# Substitutions in an antibody Fv against a rubrerythrin domain

The target is a rubrerythrin diiron-binding domain-containing protein: MVIIKKLSKMIGEELNDAEKYIECALKYKDEHPALAKLFAALSSEEMEHHNRLHAAVVQIINEYRQTQGEPPEAMQAVYDYVHEQQIEKATEIKLMQATFREP

The starting Fv, numbered sequentially along each chain, is: VH: EVQLVQSGAEVKKPGESLKISCKGSGYTSRRDRGGWVRQMPGKGLEWMGDIYIHFSATTYSEKFKVQVTISADKSISTAYLQWSSLKASDTAMYYCARNATRGRPYRARGYAYWGQGTLVTVSS VL: DIVMTQTPLSLSVTPGQPASISCRSSQSLVDFYGITLLHWYLQKPGQSPQLLIYKGSKRASGVPDRFSGSGSGTDFTLKISRVEAEDVGVYYCSQALTLHKTFGQGTKVEIK

A model of the two together, with the target as the first chain:
């Protein structure tokens, strides 16, 4: 599943960018509100990239299972661990974005 | 491993101001959120709000939004809860709490660490 | 705000017997990724609250395996398979799905 490894790396890069932008938005919310709003928008755009790549990974895995069966147990465990880490990071980014929107 | 130490008990009169503190020690993260929870005598837990300590970005319960100010000093890993004018109805135990962000990320959404509580008594 | 409703509000249990506490939320606590954002806390007499169960079913560090959490969507259950004297206190469910966290009313567990 070489493509899943590549997509997982791309997902990680989108999450890193989304995180950097929302951290800047939170940092500058009071001092530079217009710029902070731009950073929050950029973070949301990167998160949309993440969402689309995530959906693609889910689809590829589902198609693999229908045609080839379950991946080897050890490989599945490593994938699940990496995937859990990325979901946690994405969720934290979404919470930071929601915090930014609070008055 | 994280320990939260709150400032000591306070006895105040109505109309006085008060600022109580919650200092964290041990591992800290940019994602650390410091929450404040009120417990009135004989009552349950009420979430008041929290703050991303590193960013000083706050979220308030609607009930408490105009009654208190939550702030932080990231250089000493400390969150604060502040009243400009205390009322007798503010008499309660106040707990601080923090999420855990180290190791298992989904634990970070629960309050894994709690302070010992600060008893605030407001009486004539 | 998401309303959390606990039943019963008080429970007396003979030592060694099971106990069960129910928590209901006014909306689903499952996030975009299918993760349940429901937590359980225990406040023993004279102590601060402590995290007991997170994400609906996972035991926090140091929590005995006689405690278990289950449920999905809006209906959740905390079970103690054999209640011990040290388990007395008030149990709270809490949601962390939204920024505006909420607690249930609490369930006081006592020994008969």
């Amino acid at each position: 599943m070489v493509i899943i490894k590549k997509l997982s790396k791309m997902i990680g890069e989108e999450l890193n960018d989304a995180e950097k932008y929302i951290e800047c938005a939170l940092k500058y919310k009071d001092e530079h509100p217009a710029l902070a709003k731009l950073f929050a928008a950029l973070s949301s755009e990167e998160m949309e990239h993440h969402n689309r790549l995530h959906a693609a990974v889910v689809q590829i895995i589902n198609e693999y299972r229908q045609t080839q069966g379950e991946p080897p147990e050890a490989m599945q465990a490593v994938y699940d661990y990496v995937h859990e880490q990325q979901i946690e990071k994405a969720t934290e980014i979404k919470l930071m974005q929601a915090t930014f929107r609070e008055p | 491993e994280v320990q939260l130490v709150q400032s000591g008990a306070e006895v105040k009169k109505p109309g006085e101001s008060l600022k109580i503190s919650c200092k964290g020690s041990g591992y800290t993260s940019r994602r650390d959120r410091g929450g404040w929870v009120r417990q009135m005598p004989g009552k349950g837990l009420e979430w008041m709000g929290d703050i991303y300590i590193h960013f000083s970005a706050t979220t308030y319960s609607e009930k408490f939004k105009v009654q208190v100010t939550i702030s932080a000093d990231k250089s000493i890993s400390t969150a604060y809860l502040q009243w400009s004018s205390l009322k007798a109805s503010d008499t309660a135990m106040y707990y601080c709490a923090r999420n855990a962000t180290r190791g298992r990320p989904y634990r970070a959404r629960g309050y894994a660490y709690w302070g010992q509580g600060t008893l605030v008594t407001v009486s004539s | 705000d998401i309303v959390m409703t606990q039943t019963p509000l008080s429970l007396s249990v003979t030592p060694g017997q099971p106990a069960s506490i129910s928590c209901r939320s006014s909306q689903s606590l499952v996030d975009f990724y299918g993760i349940t954002l429901l937590h359980w806390y225990l406040q023993k007499p004279g102590q601060s609250p402590q995290l007991l169960i997170y994400k609906g079913s996972k035991r926090a560090s140091g929590v005995p395996d006689r405690f278990s959490g289950s449920g999905s969507g809006t209906d959740f259950t905390l079970k103690i398979s054999r209640v011990e004297a040290e388990d007395v206190g008030v149990y709270y469910c809490s949601q962390a799905l939204t920024l505006h966290k909420t607690f249930g009313q609490g369930t006081k567990v006592e020994i008969k």

All structures, and every verdict on whether a change strengthens, weakens or maintains binding, come from computation rather than measurement.

Step 1. Heavy Arg31Tyr leaves predicted binding unchanged. In CDR-H1, the arginine forms a salt bridge with target Glu19, whereas tyrosine hydrogen-bonds to target Glu19 and Glu23 and touches Met96. These contacts may offset the lost charge pair. The parent sequence, meaning the best design so far, stays as it is.

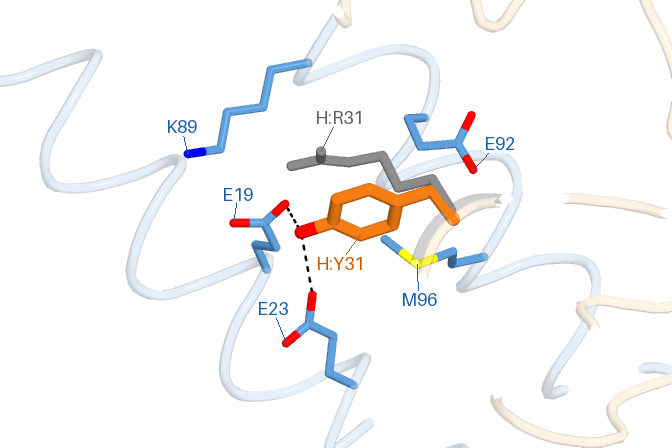
Heavy Arg31Tyr, with the old side chain in gray, the new one in orange and target residues, including Glu19, Glu23 and Met96, in blue. Each close-up shows one of several predicted models, with close polar atoms joined by dashes; the text follows the consensus of the predictions, so the two can differ.

Step 2. Heavy Tyr106Arg, in CDR-H3, has a neutral predicted effect and is not kept. Tyrosine lies against target Glu84, Ile87 and Glu88, while arginine pairs with Glu88. This acidic patch seems to accept a ring or a positive charge about equally.

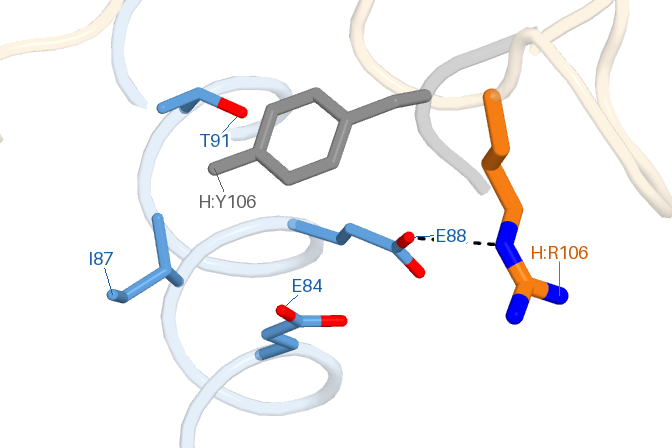
Heavy Tyr106Arg beside target Glu84, Ile87 and Glu88.

Step 3. With heavy Tyr52Arg/Pro105Leu, predicted binding is reduced, and the pair is discarded. In CDR-H2, arginine replaces tyrosine's hydrogen bond to target Glu92 with a salt bridge and still reaches Met96 and Thr99. Leucine loses proline's contact with target Glu88, and heavy Arg31 loses its bridge to target Glu19. Either substitution could be responsible.

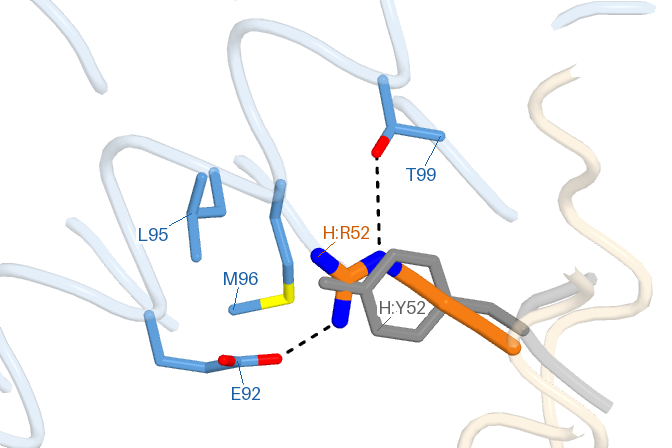
Heavy Tyr52Arg with target Glu92, Met96 and Thr99.

Step 4. Heavy Pro105Tyr/light His100Tyr is expected to bind about as well as the parent sequence, which is retained. Heavy residue 105 moves its contact from target Glu88 to Lys89. In CDR-L3, tyrosine preserves histidine's hydrogen bond to target Glu102, suggesting that either donor serves.

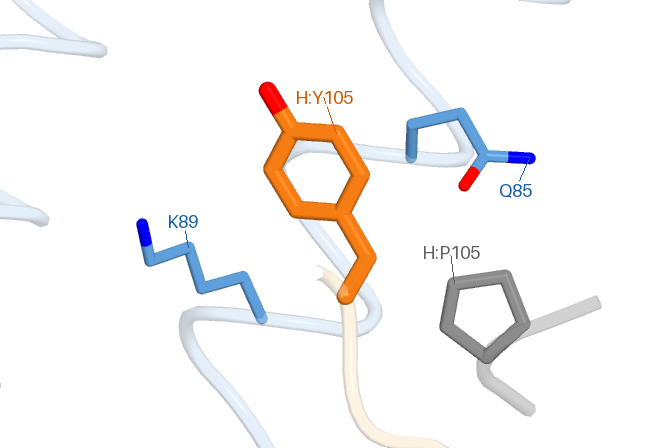
Heavy Pro105Tyr near target Gln85 and Lys89, with the old binder overlaid on the new pose.

Step 5. Heavy Pro105Arg/light Leu97His improves predicted binding, and both substitutions enter the parent sequence. Neither new side chain makes a lasting target contact. Elsewhere, heavy Tyr106 gains target Lys89, while light Tyr33 trades its hydrogen bond to target His50 and contact with His54 for contacts with Met47 and Asn51. Added positive charge may suit the acidic surface, but the contacts give no clear explanation, and neither substitution can be credited alone.

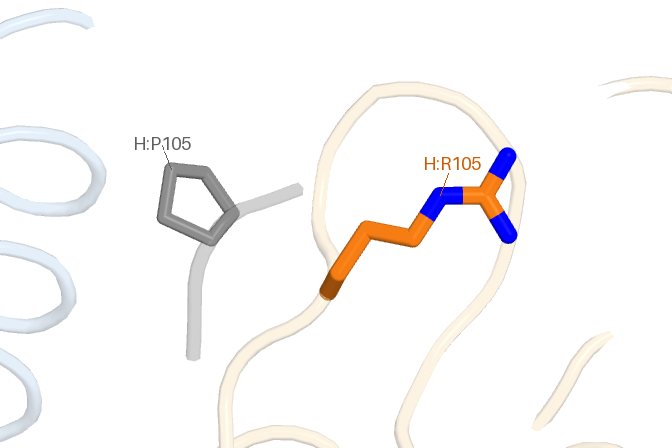
Heavy Pro105Arg, with the old binder overlaid on the new pose and no target residue close enough to show.

Step 6. Predicted binding is unchanged by heavy Arg31Lys, so arginine stays. Lysine keeps the salt bridge to target Glu19, adds one to Glu23 and touches Met96. Taken with step 1, this suggests that several long side chains with polar ends can satisfy these glutamates.

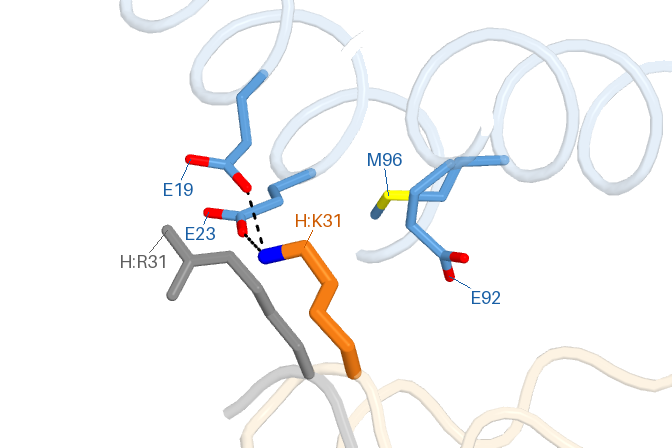
Heavy Arg31Lys with target Glu19, Glu23 and Met96.

Step 7. Light Ile35Phe, in CDR-L1, is expected to give a weaker binder and is dropped. Isoleucine rests against target Ile87 and Glu88, but phenylalanine retains only Ile87, and light Tyr33 reverts to its earlier contacts. The rigid ring probably fits this stretch of helix less well than an aliphatic side chain.

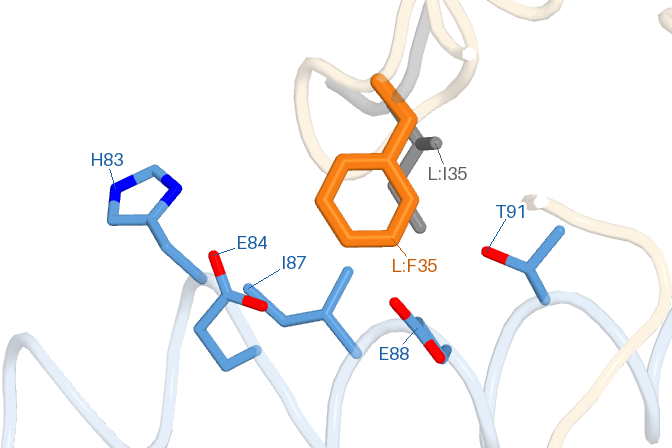
Light Ile35Phe beside target Ile87, Glu88 and Thr91.

Step 8. The predicted effect of light Asp31Asn is positive, and the substitution is carried forward. Both side chains hydrogen-bond from CDR-L1 to target Thr91, and light Tyr33 actually loses contact with target Met47 and Lys94. The likely explanation is electrostatic: target Thr91 is flanked by Glu88 and Glu92, and the amide keeps the hydrogen bond without bringing another negative charge near them.

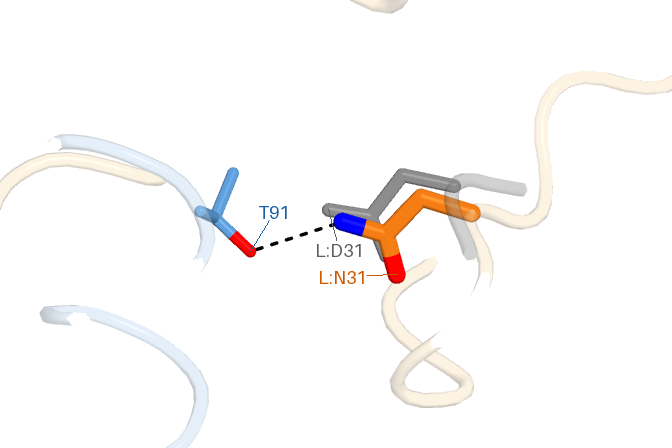
Light Asp31Asn with target Thr91.

Step 9. Heavy Tyr52His/light Phe32Leu reduces predicted binding and is rejected. Histidine gives up tyrosine's hydrogen bond to target Glu92 and its contact with Thr99, and only grazes Met96. In CDR-L1, leucine scarcely reaches target Asn51, where phenylalanine rests in the parent sequence. Both smaller residues appear to fall short of the surface, although their effects cannot be separated.

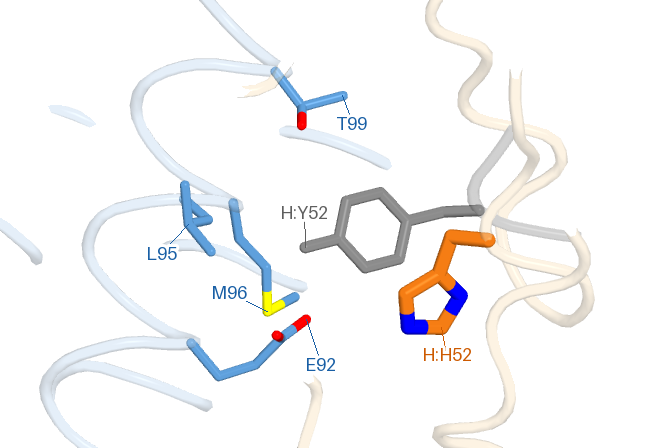
Heavy Tyr52His with target Glu92, Met96 and Thr99.

Step 10. Light Tyr33Ala makes no appreciable difference to predicted binding, and tyrosine remains. The ring contacts target His50, Asn51, Ile87 and Ala90, with a hydrogen bond to Asn51, whereas alanine keeps only Ile87. New contacts elsewhere, including heavy Tyr106 with target Met96 and light Phe32 with target Met47, may compensate. A residue with extensive contacts need not be indispensable.

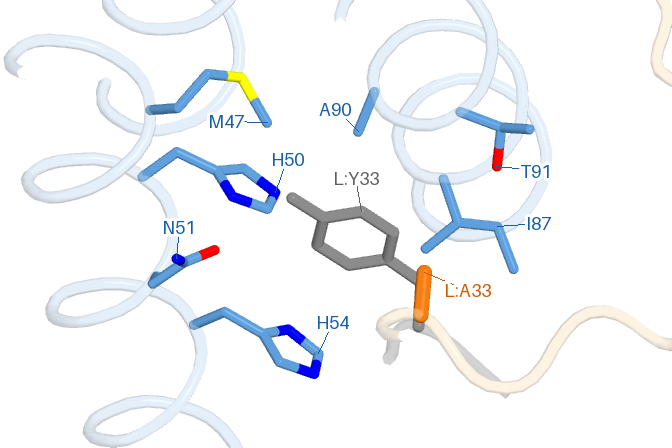
Light Tyr33Ala among target His50, Asn51, Ile87 and Ala90.

Step 11. The predicted effect of heavy Arg33Thr is neutral, and it is not adopted. This CDR-H1 arginine only brushes target Glu92 and Leu95, and threonine makes no persistent contact. Heavy Arg107 now engages those same residues, forming a salt bridge to target Glu92, which may cover any small loss.

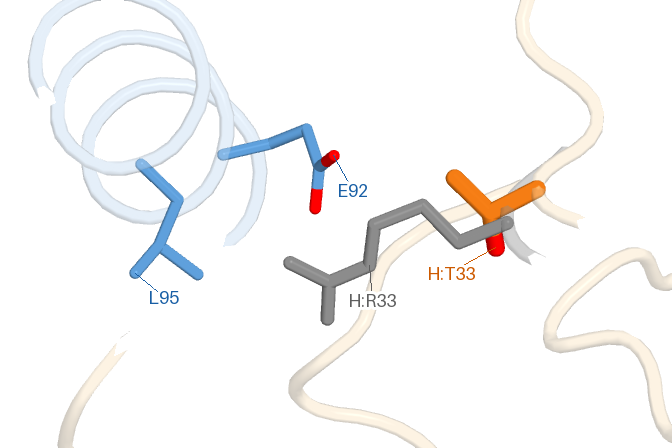
Heavy Arg33Thr near target Glu92 and Leu95.

Step 12. Heavy Arg105Ile leaves predicted binding unchanged, and the parent sequence stands. Arginine lies at the fringe of target Tyr81 and Gln85, and isoleucine finds no stable partner. Since the charge can be removed at no evident cost, it becomes a doubtful explanation for step 5.

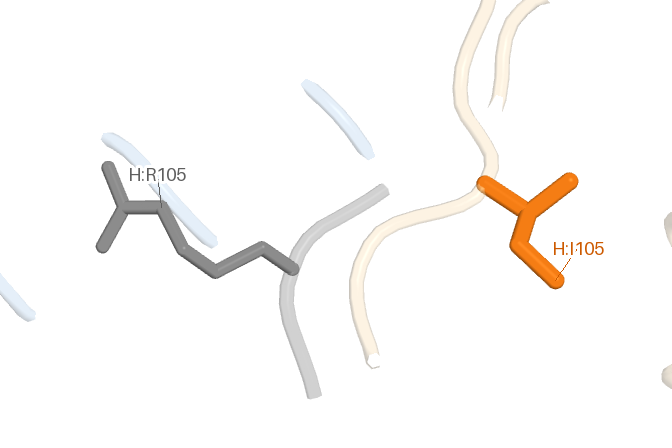
Heavy Arg105Ile, with the old binder superposed on the new pose and no target residue within drawing range.

Step 13. With light Ile35Leu, predicted binding stays about the same, and isoleucine is kept. Both isomers sit against target Ile87 and Glu88. Compared with step 7, this suggests that the site tolerates different branching better than aromatic bulk.

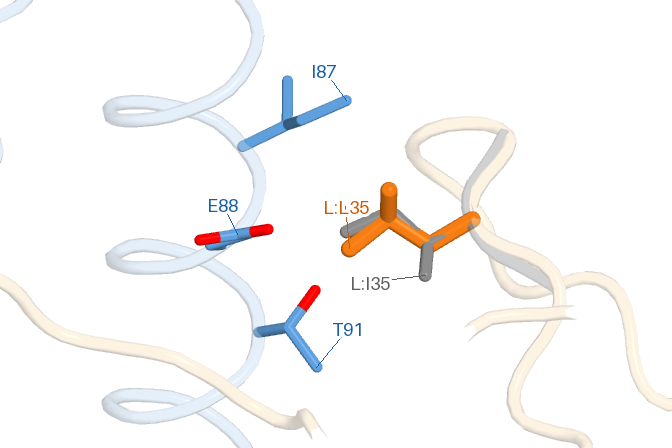
Light Ile35Leu beside target Ile87, Glu88 and Thr91.

Step 14. Heavy Arg104Gly is expected to bind neither more nor less strongly and is set aside. The CDR-H3 arginine only skims target Gln85, so glycine, which has no sustained contact, probably sacrifices little. Heavy Arg109 meanwhile gains a contact with target Glu88.

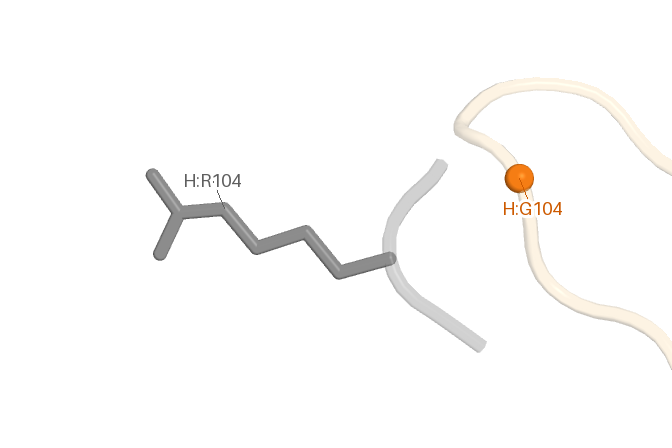
Heavy Arg104Gly, with the old binder overlaid on the new pose and no target residue near enough to draw.

Step 15. Light Phe32Glu is expected to give a stronger binder and joins the parent sequence. Phenylalanine leans on target Asn51, while glutamate forms a salt bridge with target Lys94. A charge pair apparently suits this spot better than a ring. Removing an acid helps at the adjacent position in step 8, so charge preference seems to be very local.

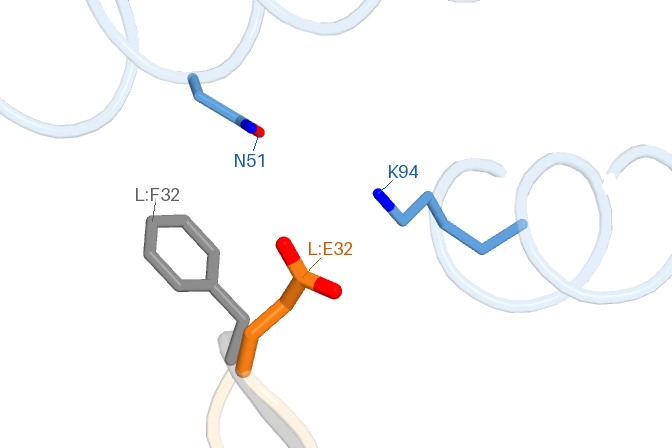
Light Phe32Glu with target Asn51 and Lys94.

Step 16. The predicted effect of light Glu32Tyr/Tyr33Thr is negative, and neither substitution is kept. Light Tyr32 touches target Lys94 but cannot form the salt bridge, and light Thr33 retains only target Ile87. Because alanine is tolerated at light position 33, the lost bridge is the likelier cause, though threonine is not tested alone.

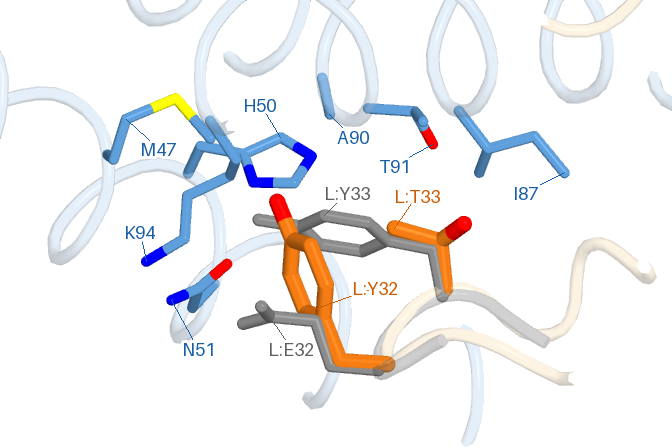
Light Glu32Tyr/Tyr33Thr with target His50, Asn51, Ile87 and Lys94.

Step 17. Predicted binding is reduced by heavy Ala57Leu/light Ile35Leu, so the parent sequence is retained. In CDR-H2, alanine hardly meets target Leu26 and Thr99, whereas leucine lies against Leu26 and Lys29. Light Leu35 keeps target Ile87 and Glu88 and adds Thr91, while light Tyr33 loses its packing against target Asn51. The neutral result of step 13, on an earlier parent sequence, points toward heavy Leu57 or the combination, but the contacts do not clearly explain the decline.

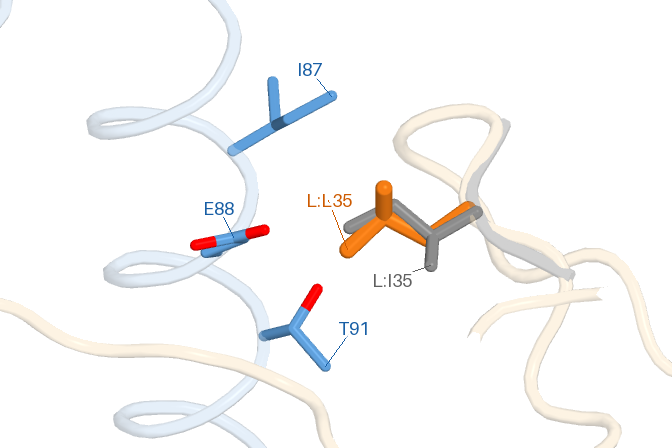
Light Ile35Leu with target Ile87, Glu88 and Thr91.

The best design overall comes from step 15 and carries heavy Pro105Arg and light Asp31Asn/Phe32Glu/Leu97His. It is predicted to bind far better than the starting Fv, and its sequence is: VH: EVQLVQSGAEVKKPGESLKISCKGSGYTSRRDRGGWVRQMPGKGLEWMGDIYIHFSATTYSEKFKVQVTISADKSISTAYLQWSSLKASDTAMYYCARNATRGRRYRARGYAYWGQGTLVTVSS VL: DIVMTQTPLSLSVTPGQPASISCRSSQSLVNEYGITLLHWYLQKPGQSPQLLIYKGSKRASGVPDRFSGSGSGTDFTLKISRVEAEDVGVYYCSQAHTLHKTFGQGTKVEIK

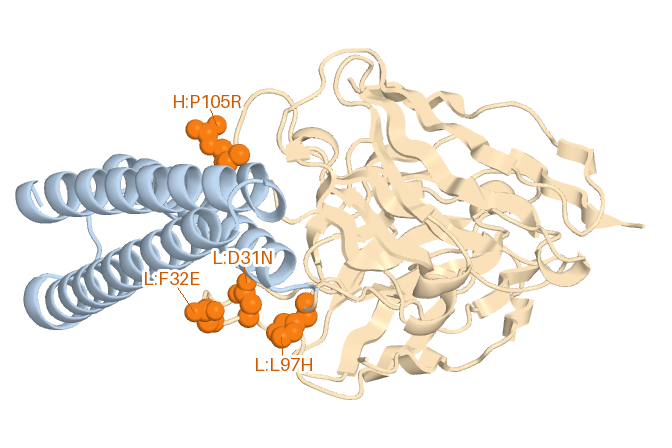
The final complex, with the target in pale blue, the binder in pale orange and side chains that differ from the start as orange spheres.

The predictions favor a binder that meets this target's glutamate-rich helices with positive charges and hydrogen-bond donors. Heavy Arg30 and Arg31 serve the target's Glu19 and Glu23 patch, with lysine or tyrosine also acceptable at heavy position 31, and light Lys55 pairs with target Glu84 and Glu88. Heavy Tyr52 hydrogen-bonds to target Glu92 while covering Met96 and Thr99. Hydrophobic contact comes from heavy Phe55 at target Leu26 and from light Leu99 at target Leu95 and Ala98.

The clearest predicted preferences lie in light-chain CDR-L1: a neutral amide at position 31 for target Thr91, an acid at position 32 for target Lys94, and isoleucine or leucine at position 35 for target Ile87 and Glu88. Light position 33 and heavy positions 33 and 104 to 106 tolerate the single substitutions tried. The predictions argue against aspartate at light position 31, phenylalanine at light position 35 and giving up the bridge to target Lys94. On the weaker evidence of paired substitutions, they also discourage replacing heavy Tyr52 or enlarging heavy Ala57.